User: The target is the HPr family phosphocarrier protein from Enterocloster.

Target sequence: MLMRQVDLKAMAVRPISISYLIQTANQFDCDIYMMSSRESANVKNYDEMKKVSMNMSPLVFYFKGSDEEEAGERIQRIFTLS

Starting binder: MSEKKIKKLAKKIAKLLKKDPEKGIDEFVDVADKENISFMKLAMAALMLYDAIKDGGPSPVELYQKMREKYEKKQAQ

Predicted complex (target, then binder):
């Protein structure tokens, strides 16, 4: 299991597409959840993800499965300004 | 509050979650409130430790959702 907190500063500069995040998450077999103090959602589930707001800090991603390390790196890279 | 104290409290919560999930959730909510610790900071610490020691039982996500629900109800009172 991995938990990875992401930096929301990228959201202020370049909004991150919910659709892109869902599409990325669905490339992996592991369970992927997005969590904050007010909400959580299965990142692979469009119906859950359309109800969330990614403006609450801290935002944490949970990963559990065989490819959790790869998924964690990929999701964290989406939120990294490089 | 020091990172060492948070880890200590999280360890106690994780052990209780393993023994009795309901009591562990109650302890989490009490500690987060009484010690004025960030909900997410304490939850991450406790659930990572719980996952490492659990032998079956509820998933960390299921516990997180119950902890959030109970914490929100207490804050609304």
């Amino acid at each position: 299991m991995l938990m990875r907190q992401v930096d929301l500063k990228a959201m202020a500069v370049r909004p991150i597409s919910i659709s892109y995040l869902i599409q990325t998450a669905n490339q992996f077999d592991c369970d992927i959840y997005m969590m904050s103090s007010r909400e959580s959602a299965n990142v692979k589930n469009y119906d859950e993800m359309k109800k969330v707001s990614m403006n609450m800090s801290p935002l944490v991603f949970y990963f559990k499965g065989s490819d959790e390390e790869e998924a964690g790196e990929r999701i964290q890279r989406i939120f990294t300004l490089s | 509050m020091s990172e060492k104290k948070i880890k200590k409290l999280a360890k106690k919560i994780a052990k209780l979650l393993k023994k009795d999930p309901e009591k562990g959730i109650d302890e989490f909510v009490d500690v987060a409130d009484k010690e004025n610790i960030s909900f997410m900071k304490l939850a991450m610490a406790a659930l990572m430790l719980y996952d490492a020691i659990k032998d079956g039982g509820p998933s960390p996500v299921e516990l997180y959702q119950k902890m959030r629900e109970k914490y929100e109800k207490k804050q609304a009172q």

Advisor: All structures and outcomes here come from computation, not from experiment.

User: Binder F39 rests against target S37, while binder R68 lies along target S37, R38 and E39, hydrogen bonding to the E39 backbone and S40. Would ordering F39Y with R68K give me a better binder?

Advisor: No, a worse one is predicted, with no reliable placement on the target. Lysine keeps the charge but may not reproduce arginine's hydrogen bonds, though tyrosine's added hydroxyl could also be responsible. The starting design remains the baseline.

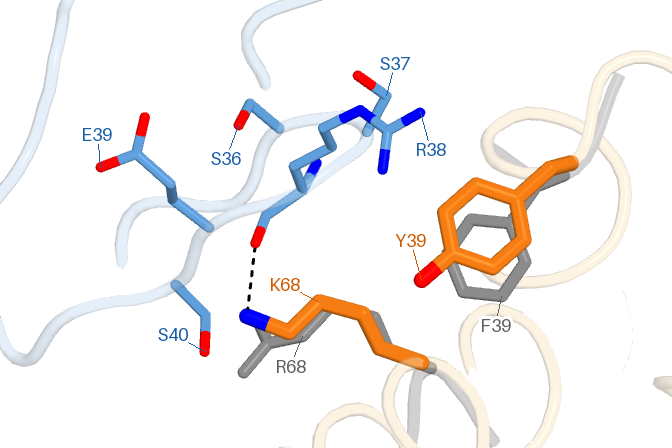
Binder changes F39Y and R68K near target S36 to S40, with old side chains gray, new ones orange and target residues blue. These views use one predicted model apiece and draw its polar contacts as dashes; the discussion ignores those that don't recur across predictions.

User: Quick question: does P60Y improve binding? That proline, in the binder's fourth helix, touches target M1 and Y62.

Advisor: No, it is predicted to bind worse, and its position on the target becomes uncertain. A tyrosine ring may be too bulky where compact proline fits.

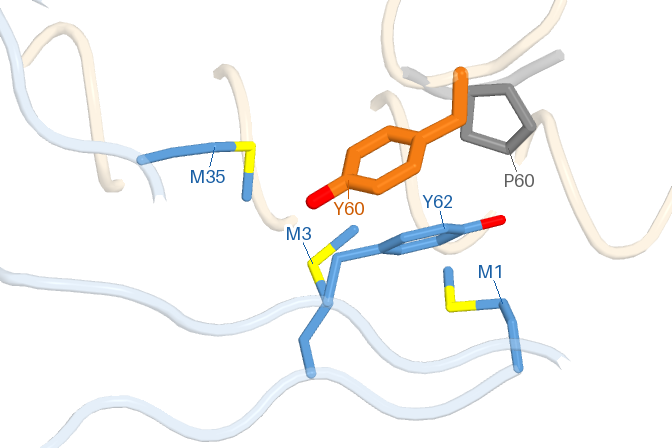
P60Y beside target M1, M3, M35 and Y62.

User: Say what D51N plus Y64R does to the interaction. Binder D51 touches target M1 and forms a salt bridge with K64. Binder Y64 meets target M35 and S40 and hydrogen bonds to the S36 and E39 backbones.

Advisor: It loosens the predicted interaction, leaving no dependable pose. Neutral asparagine cannot form a salt bridge, and arginine puts a charge beside a methionine. Either could be costly.

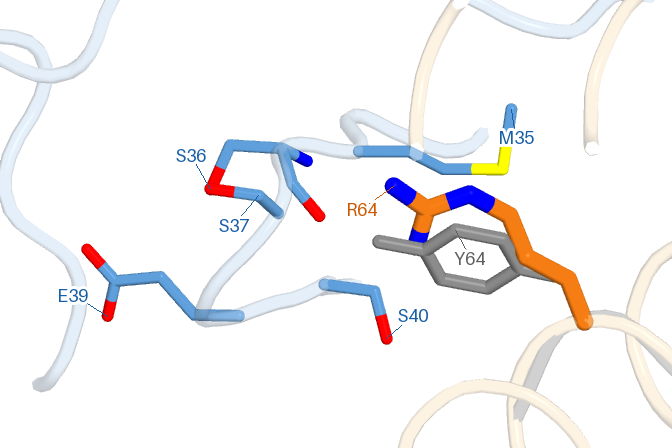
Y64R, laid onto the earlier pose, near target M35, S36, S37, E39 and S40.

User: Would Y64G alone, removing that ring from target M35 and S40, give me a better binder?

Advisor: No, the prediction is a worse binder that finds no clear seat. Glycine offers neither the ring's surface nor its hydrogen-bonding hydroxyl, and it tends to destabilize helices. The tyrosine seems to matter in its own right.

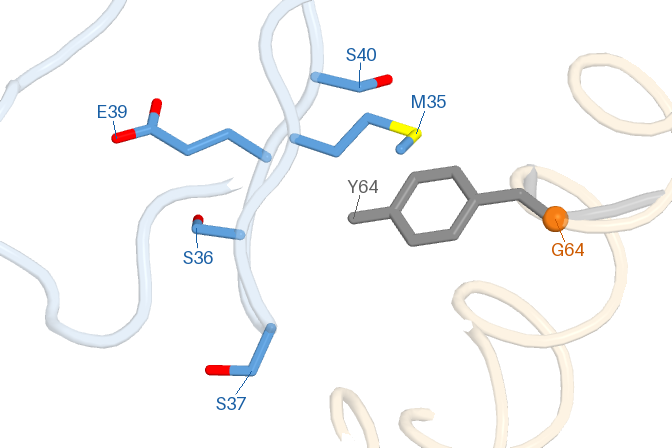
Y64G, laid onto the earlier pose, near target M35, S36, S37, E39 and S40.

User: Does D51L with P60W help binding? Binder D51 pairs with target K64, and binder P60 sits against target M1 and Y62.

Advisor: No, predicted binding falls and the complex is poorly defined. Leucine gives up the charge pair, while tryptophan may crowd the site as tyrosine seemed to. Their effects cannot be separated.

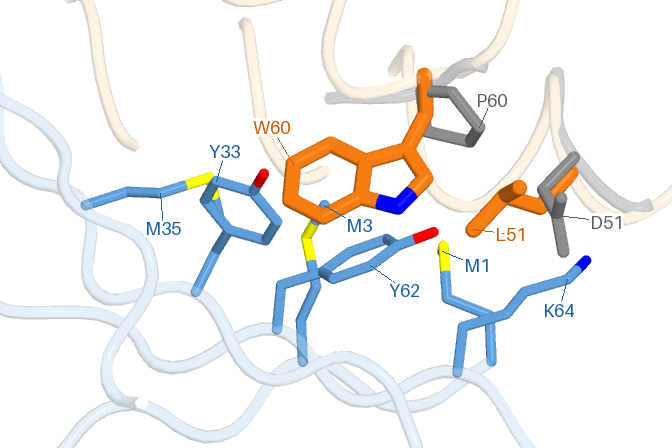
D51L and P60W, laid onto the earlier pose, among target M1, M3, Y33, M35, Y62 and K64.

User: Say what D51Q and R68Q do together. They replace the binder's partner for target K64 and its arginine along target S37 to S40.

Advisor: They weaken the modelled interaction, and no trustworthy arrangement emerges. Glutamine can hydrogen bond, but it probably replaces neither aspartate's charge nor arginine's reach.

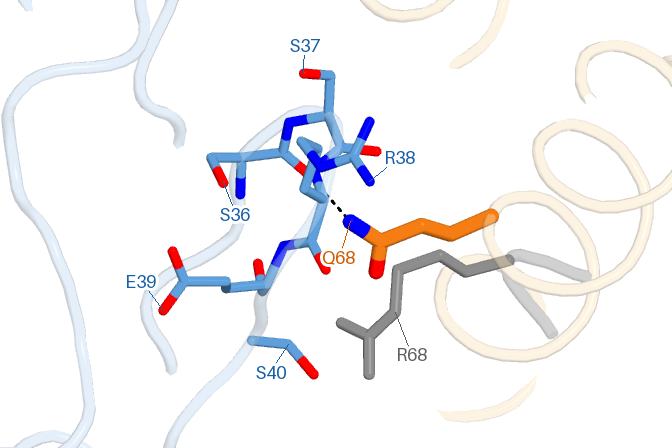
R68Q next to target S36 to S40.

User: Would ordering P60W with Q65F get me a better binder? Binder P60 contacts target M1 and Y62, while binder Q65 only grazes target Y33 and S40.

Advisor: No, a worse one is expected, again without a credible pose. Every large ring tried at binder position 60 has accompanied a setback, so this says little about F65 itself. The baseline is still the starting design.

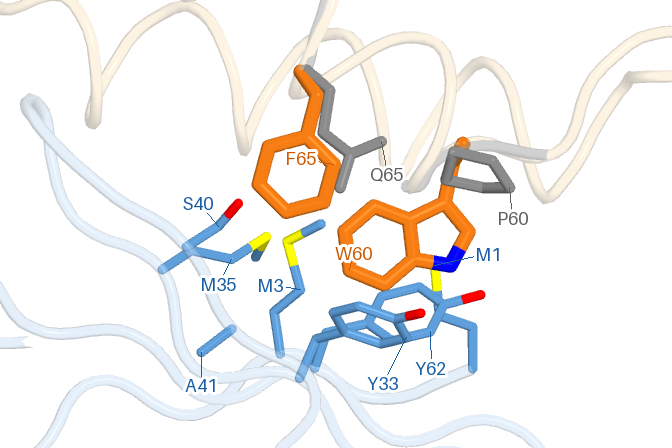
P60W and Q65F, laid onto the earlier pose, near target M1, M3, Y33, M35, S40, A41 and Y62.

User: Does M40I make it bind better? This methionine, in the binder's third helix, reaches target M35, S36, S37, P58 and V60.

Advisor: Yes, predicted binding goes up, and M40I joins the baseline. Isoleucine touches target Q5, P58 and V60, and contacts shift elsewhere. Binder V61 gains target M35 and binder Y64 gains M3, while binder F39, M44 and M48 lose target S37, V60 and M3, respectively. The shorter, branched side chain may let the helices settle differently against the target's strands.

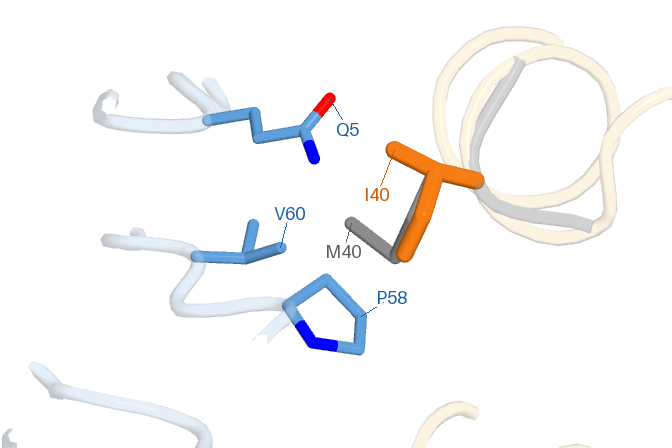
M40I near target Q5, P58 and V60, with the old binder laid onto the new pose.

User: Say what Q65I plus R68Y does. Binder Q65 now touches target E39 and hydrogen bonds to S40 and the S36 and E39 backbones. Binder R68 meets target S37 and P58, bonding to the S37 backbone.

Advisor: The pair greatly tightens the predicted interaction, and both enter the baseline. I65 nestles against target M35, R38, E39 and S40, while Y68 covers S37, R38 and P58. Close packing apparently outweighs the lost hydrogen bonds, and removing a positive charge near target R38 may help. This step cannot divide the credit.

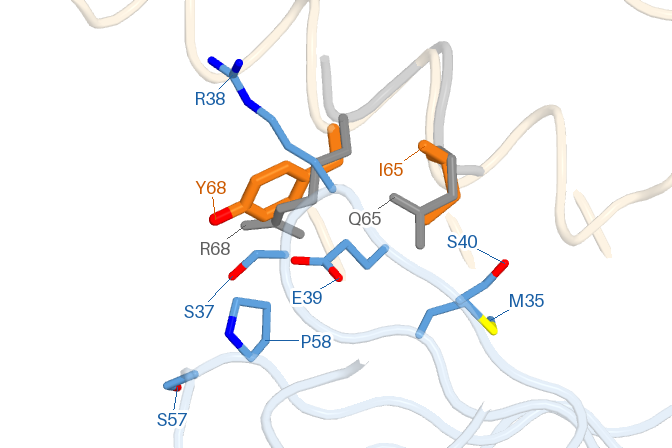
Q65I and R68Y against target M35, S37 to S40, S57 and P58.

User: Would Y68Q, replacing the ring over target S37, R38 and P58, give me a better binder than I have now?

Advisor: No, it is predicted to be worse, so Y68 stays. Glutamine touches target R38 and hydrogen bonds to its backbone, and binder E72 also reaches R38, but the contacts from position 68 to S37 and P58 vanish. Broad coverage of these loops seems worth more than the new bond.

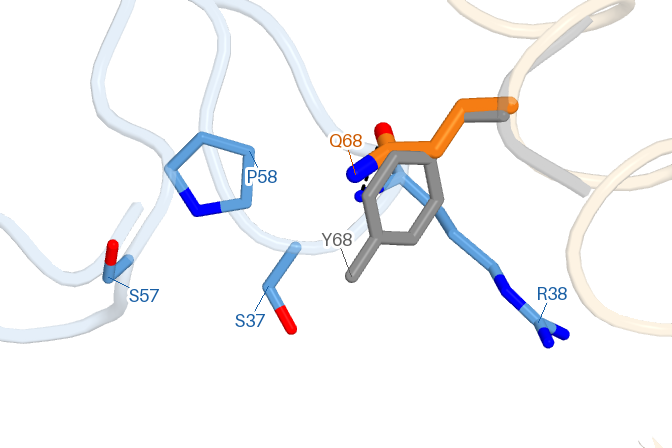
Y68Q beside target S37, R38, S57 and P58.

User: Quick question: does M44F strengthen binding? Binder M44, in the third helix, touches only target M3.

Advisor: Yes, computed binding improves, and F44 is carried forward. The ring spans target M3, R4, Q5 and V60, although binder I40 loses touch with Q5. A flat, hydrophobic side chain probably covers this strand surface more fully than methionine.

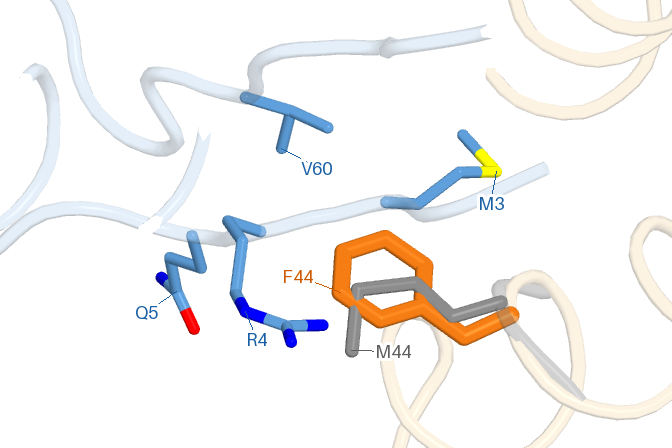
M44F against target M3, R4, Q5 and V60.

User: Say what I65K does to the interaction. Binder I65 is tucked against target M35, R38, E39 and S40.

Advisor: It loosens the predicted interaction considerably, so I65 stays. Lysine contacts only target R38, a like charge, and forms no salt bridge with E39. Binder Y64 also loses target V60. The site appears to favor compact nonpolar packing despite its charged neighbors.

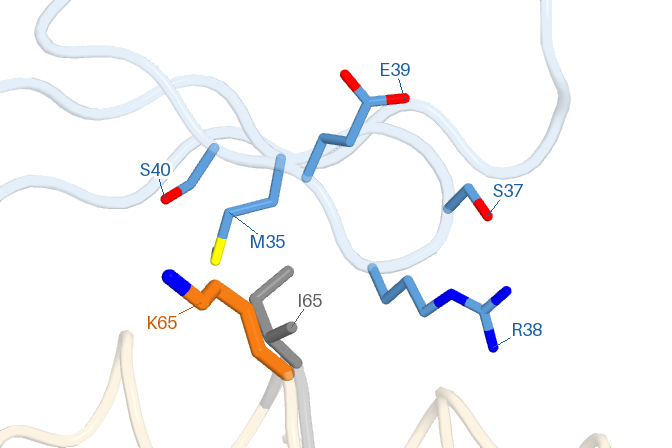
I65K near target M35 and S37 to S40.

User: Would Y64H with Y68R be a better binder to order? Binder Y64 now lies on target M3, M35 and V60, and binder Y68 on S37, R38 and P58.

Advisor: No, the prediction is a far worse binder with no convincing pose. Histidine is smaller and more polar for that hydrophobic patch, and arginine brings positive charge back near target R38. Both are plausible causes, and the baseline keeps its tyrosines.

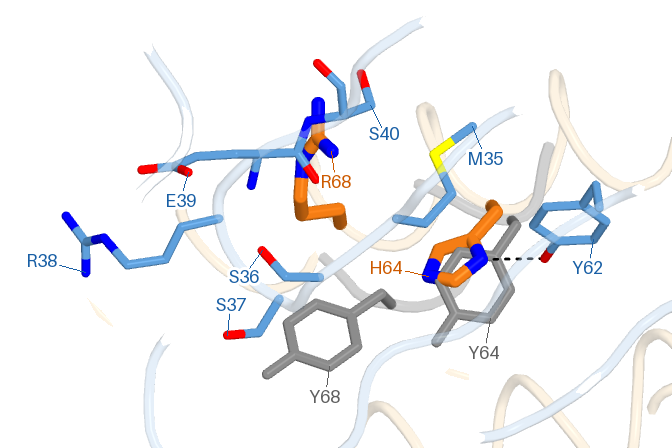
Y64H and Y68R around target M35 to S40 and Y62.

User: Does F44Q with I65Y improve binding? Binder F44 covers target M3, R4, Q5 and V60, and binder I65 meets M35 and R38 to S40.

Advisor: No, predicted binding is much worse, and the binder cannot be placed with confidence. Glutamine gives up the hydrophobic ring, while tyrosine may be too large for isoleucine's place. Neither change is kept.

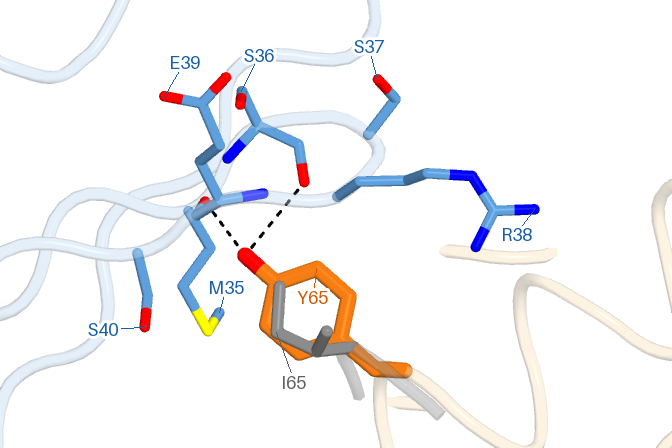
I65Y beside target M35 to S40.

User: Say what I40N plus Y68F does. Binder I40 touches target P58, as does binder Y68, which also meets S37 and R38.

Advisor: The modelled interaction loosens sharply, so the baseline stands. N40 hydrogen bonds to target Q5 and F68 retains S37 and R38, but neither reaches P58. Binder P60 also loses target M1, and binder I65 loses E39. Uncovering P58 may be the problem, though the blame cannot be assigned to one change.

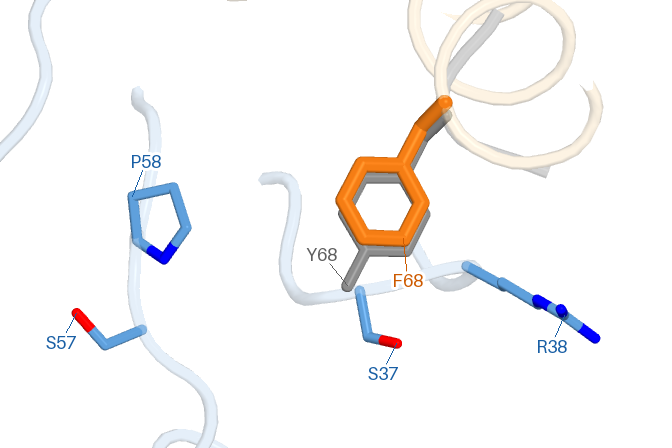
Y68F near target S37, R38, S57 and P58.

User: Would ordering D51E give me a better binder? Binder D51 touches target M1 and K64, forming a salt bridge with the latter.

Advisor: No, a far worse one is predicted, so D51 stays. Glutamate keeps both contacts and the salt bridge, and the only contact lost is between binder F44 and target Q5. The longer side chain might nudge the helix, but the contacts don't explain so large a drop.

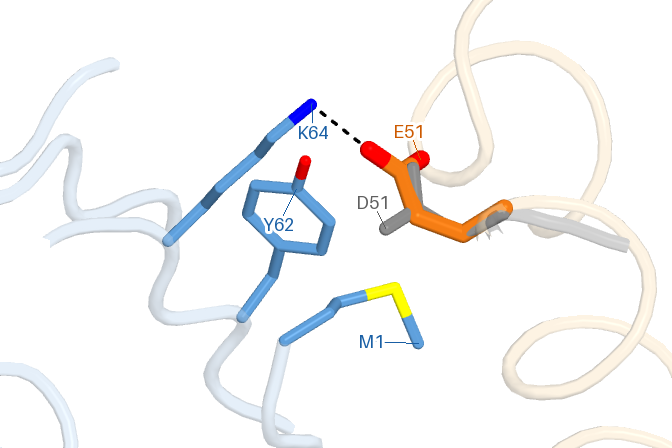
D51E beside target M1, Y62 and K64.

User: Which design is best overall, and what does this target want?

Advisor: The best carries M40I, M44F, Q65I and R68Y. It has a confidently modelled interface and is predicted to bind far better than the starting design.

Final binder: MSEKKIKKLAKKIAKLLKKDPEKGIDEFVDVADKENISFIKLAFAALMLYDAIKDGGPSPVELYIKMYEKYEKKQAQ

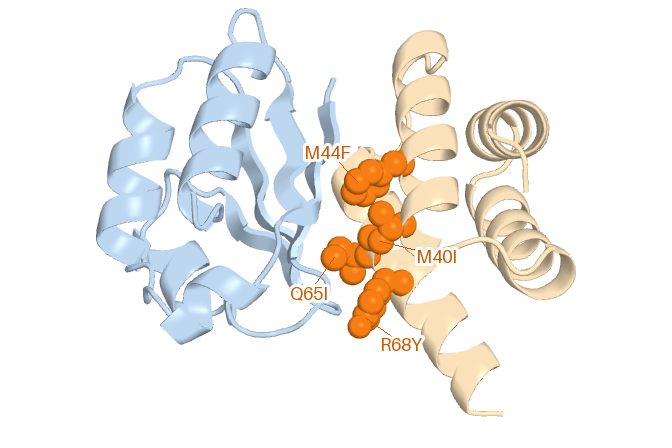
The whole final complex, with the target pale blue, the binder pale orange and side chains that differ from the start as orange spheres.

The predictions favor hydrophobic coverage of the target's strands and neighboring loops by the binder's third and fourth helices. On the third, they favor branched I40 against target P58, aromatic F44 across M3 to Q5 and V60, and short, acidic D51 paired with K64. Binder L47 and M48 add contacts with target M3 and M1, though neither was varied.

On the fourth helix, they favor compact P60 by target M1 and Y62, the Y64 ring on M3, M35 and V60, nonpolar I65 between M35 and the R38 to S40 stretch, and Y68 over S37, R38 and P58. Binder V61, also unvaried, touches target Y33, M35 and Y62.

Among single changes, the predictions argue against tyrosine at binder position 60, glycine at 64, lysine at 65, glutamine at 68 and even glutamate at 51. Paired changes also suggest, less firmly, avoiding polar residues at 40 and 44, neutral ones at 51 and large rings at 60 and 65. In these models, a new hydrogen bond does not make up for lost packing.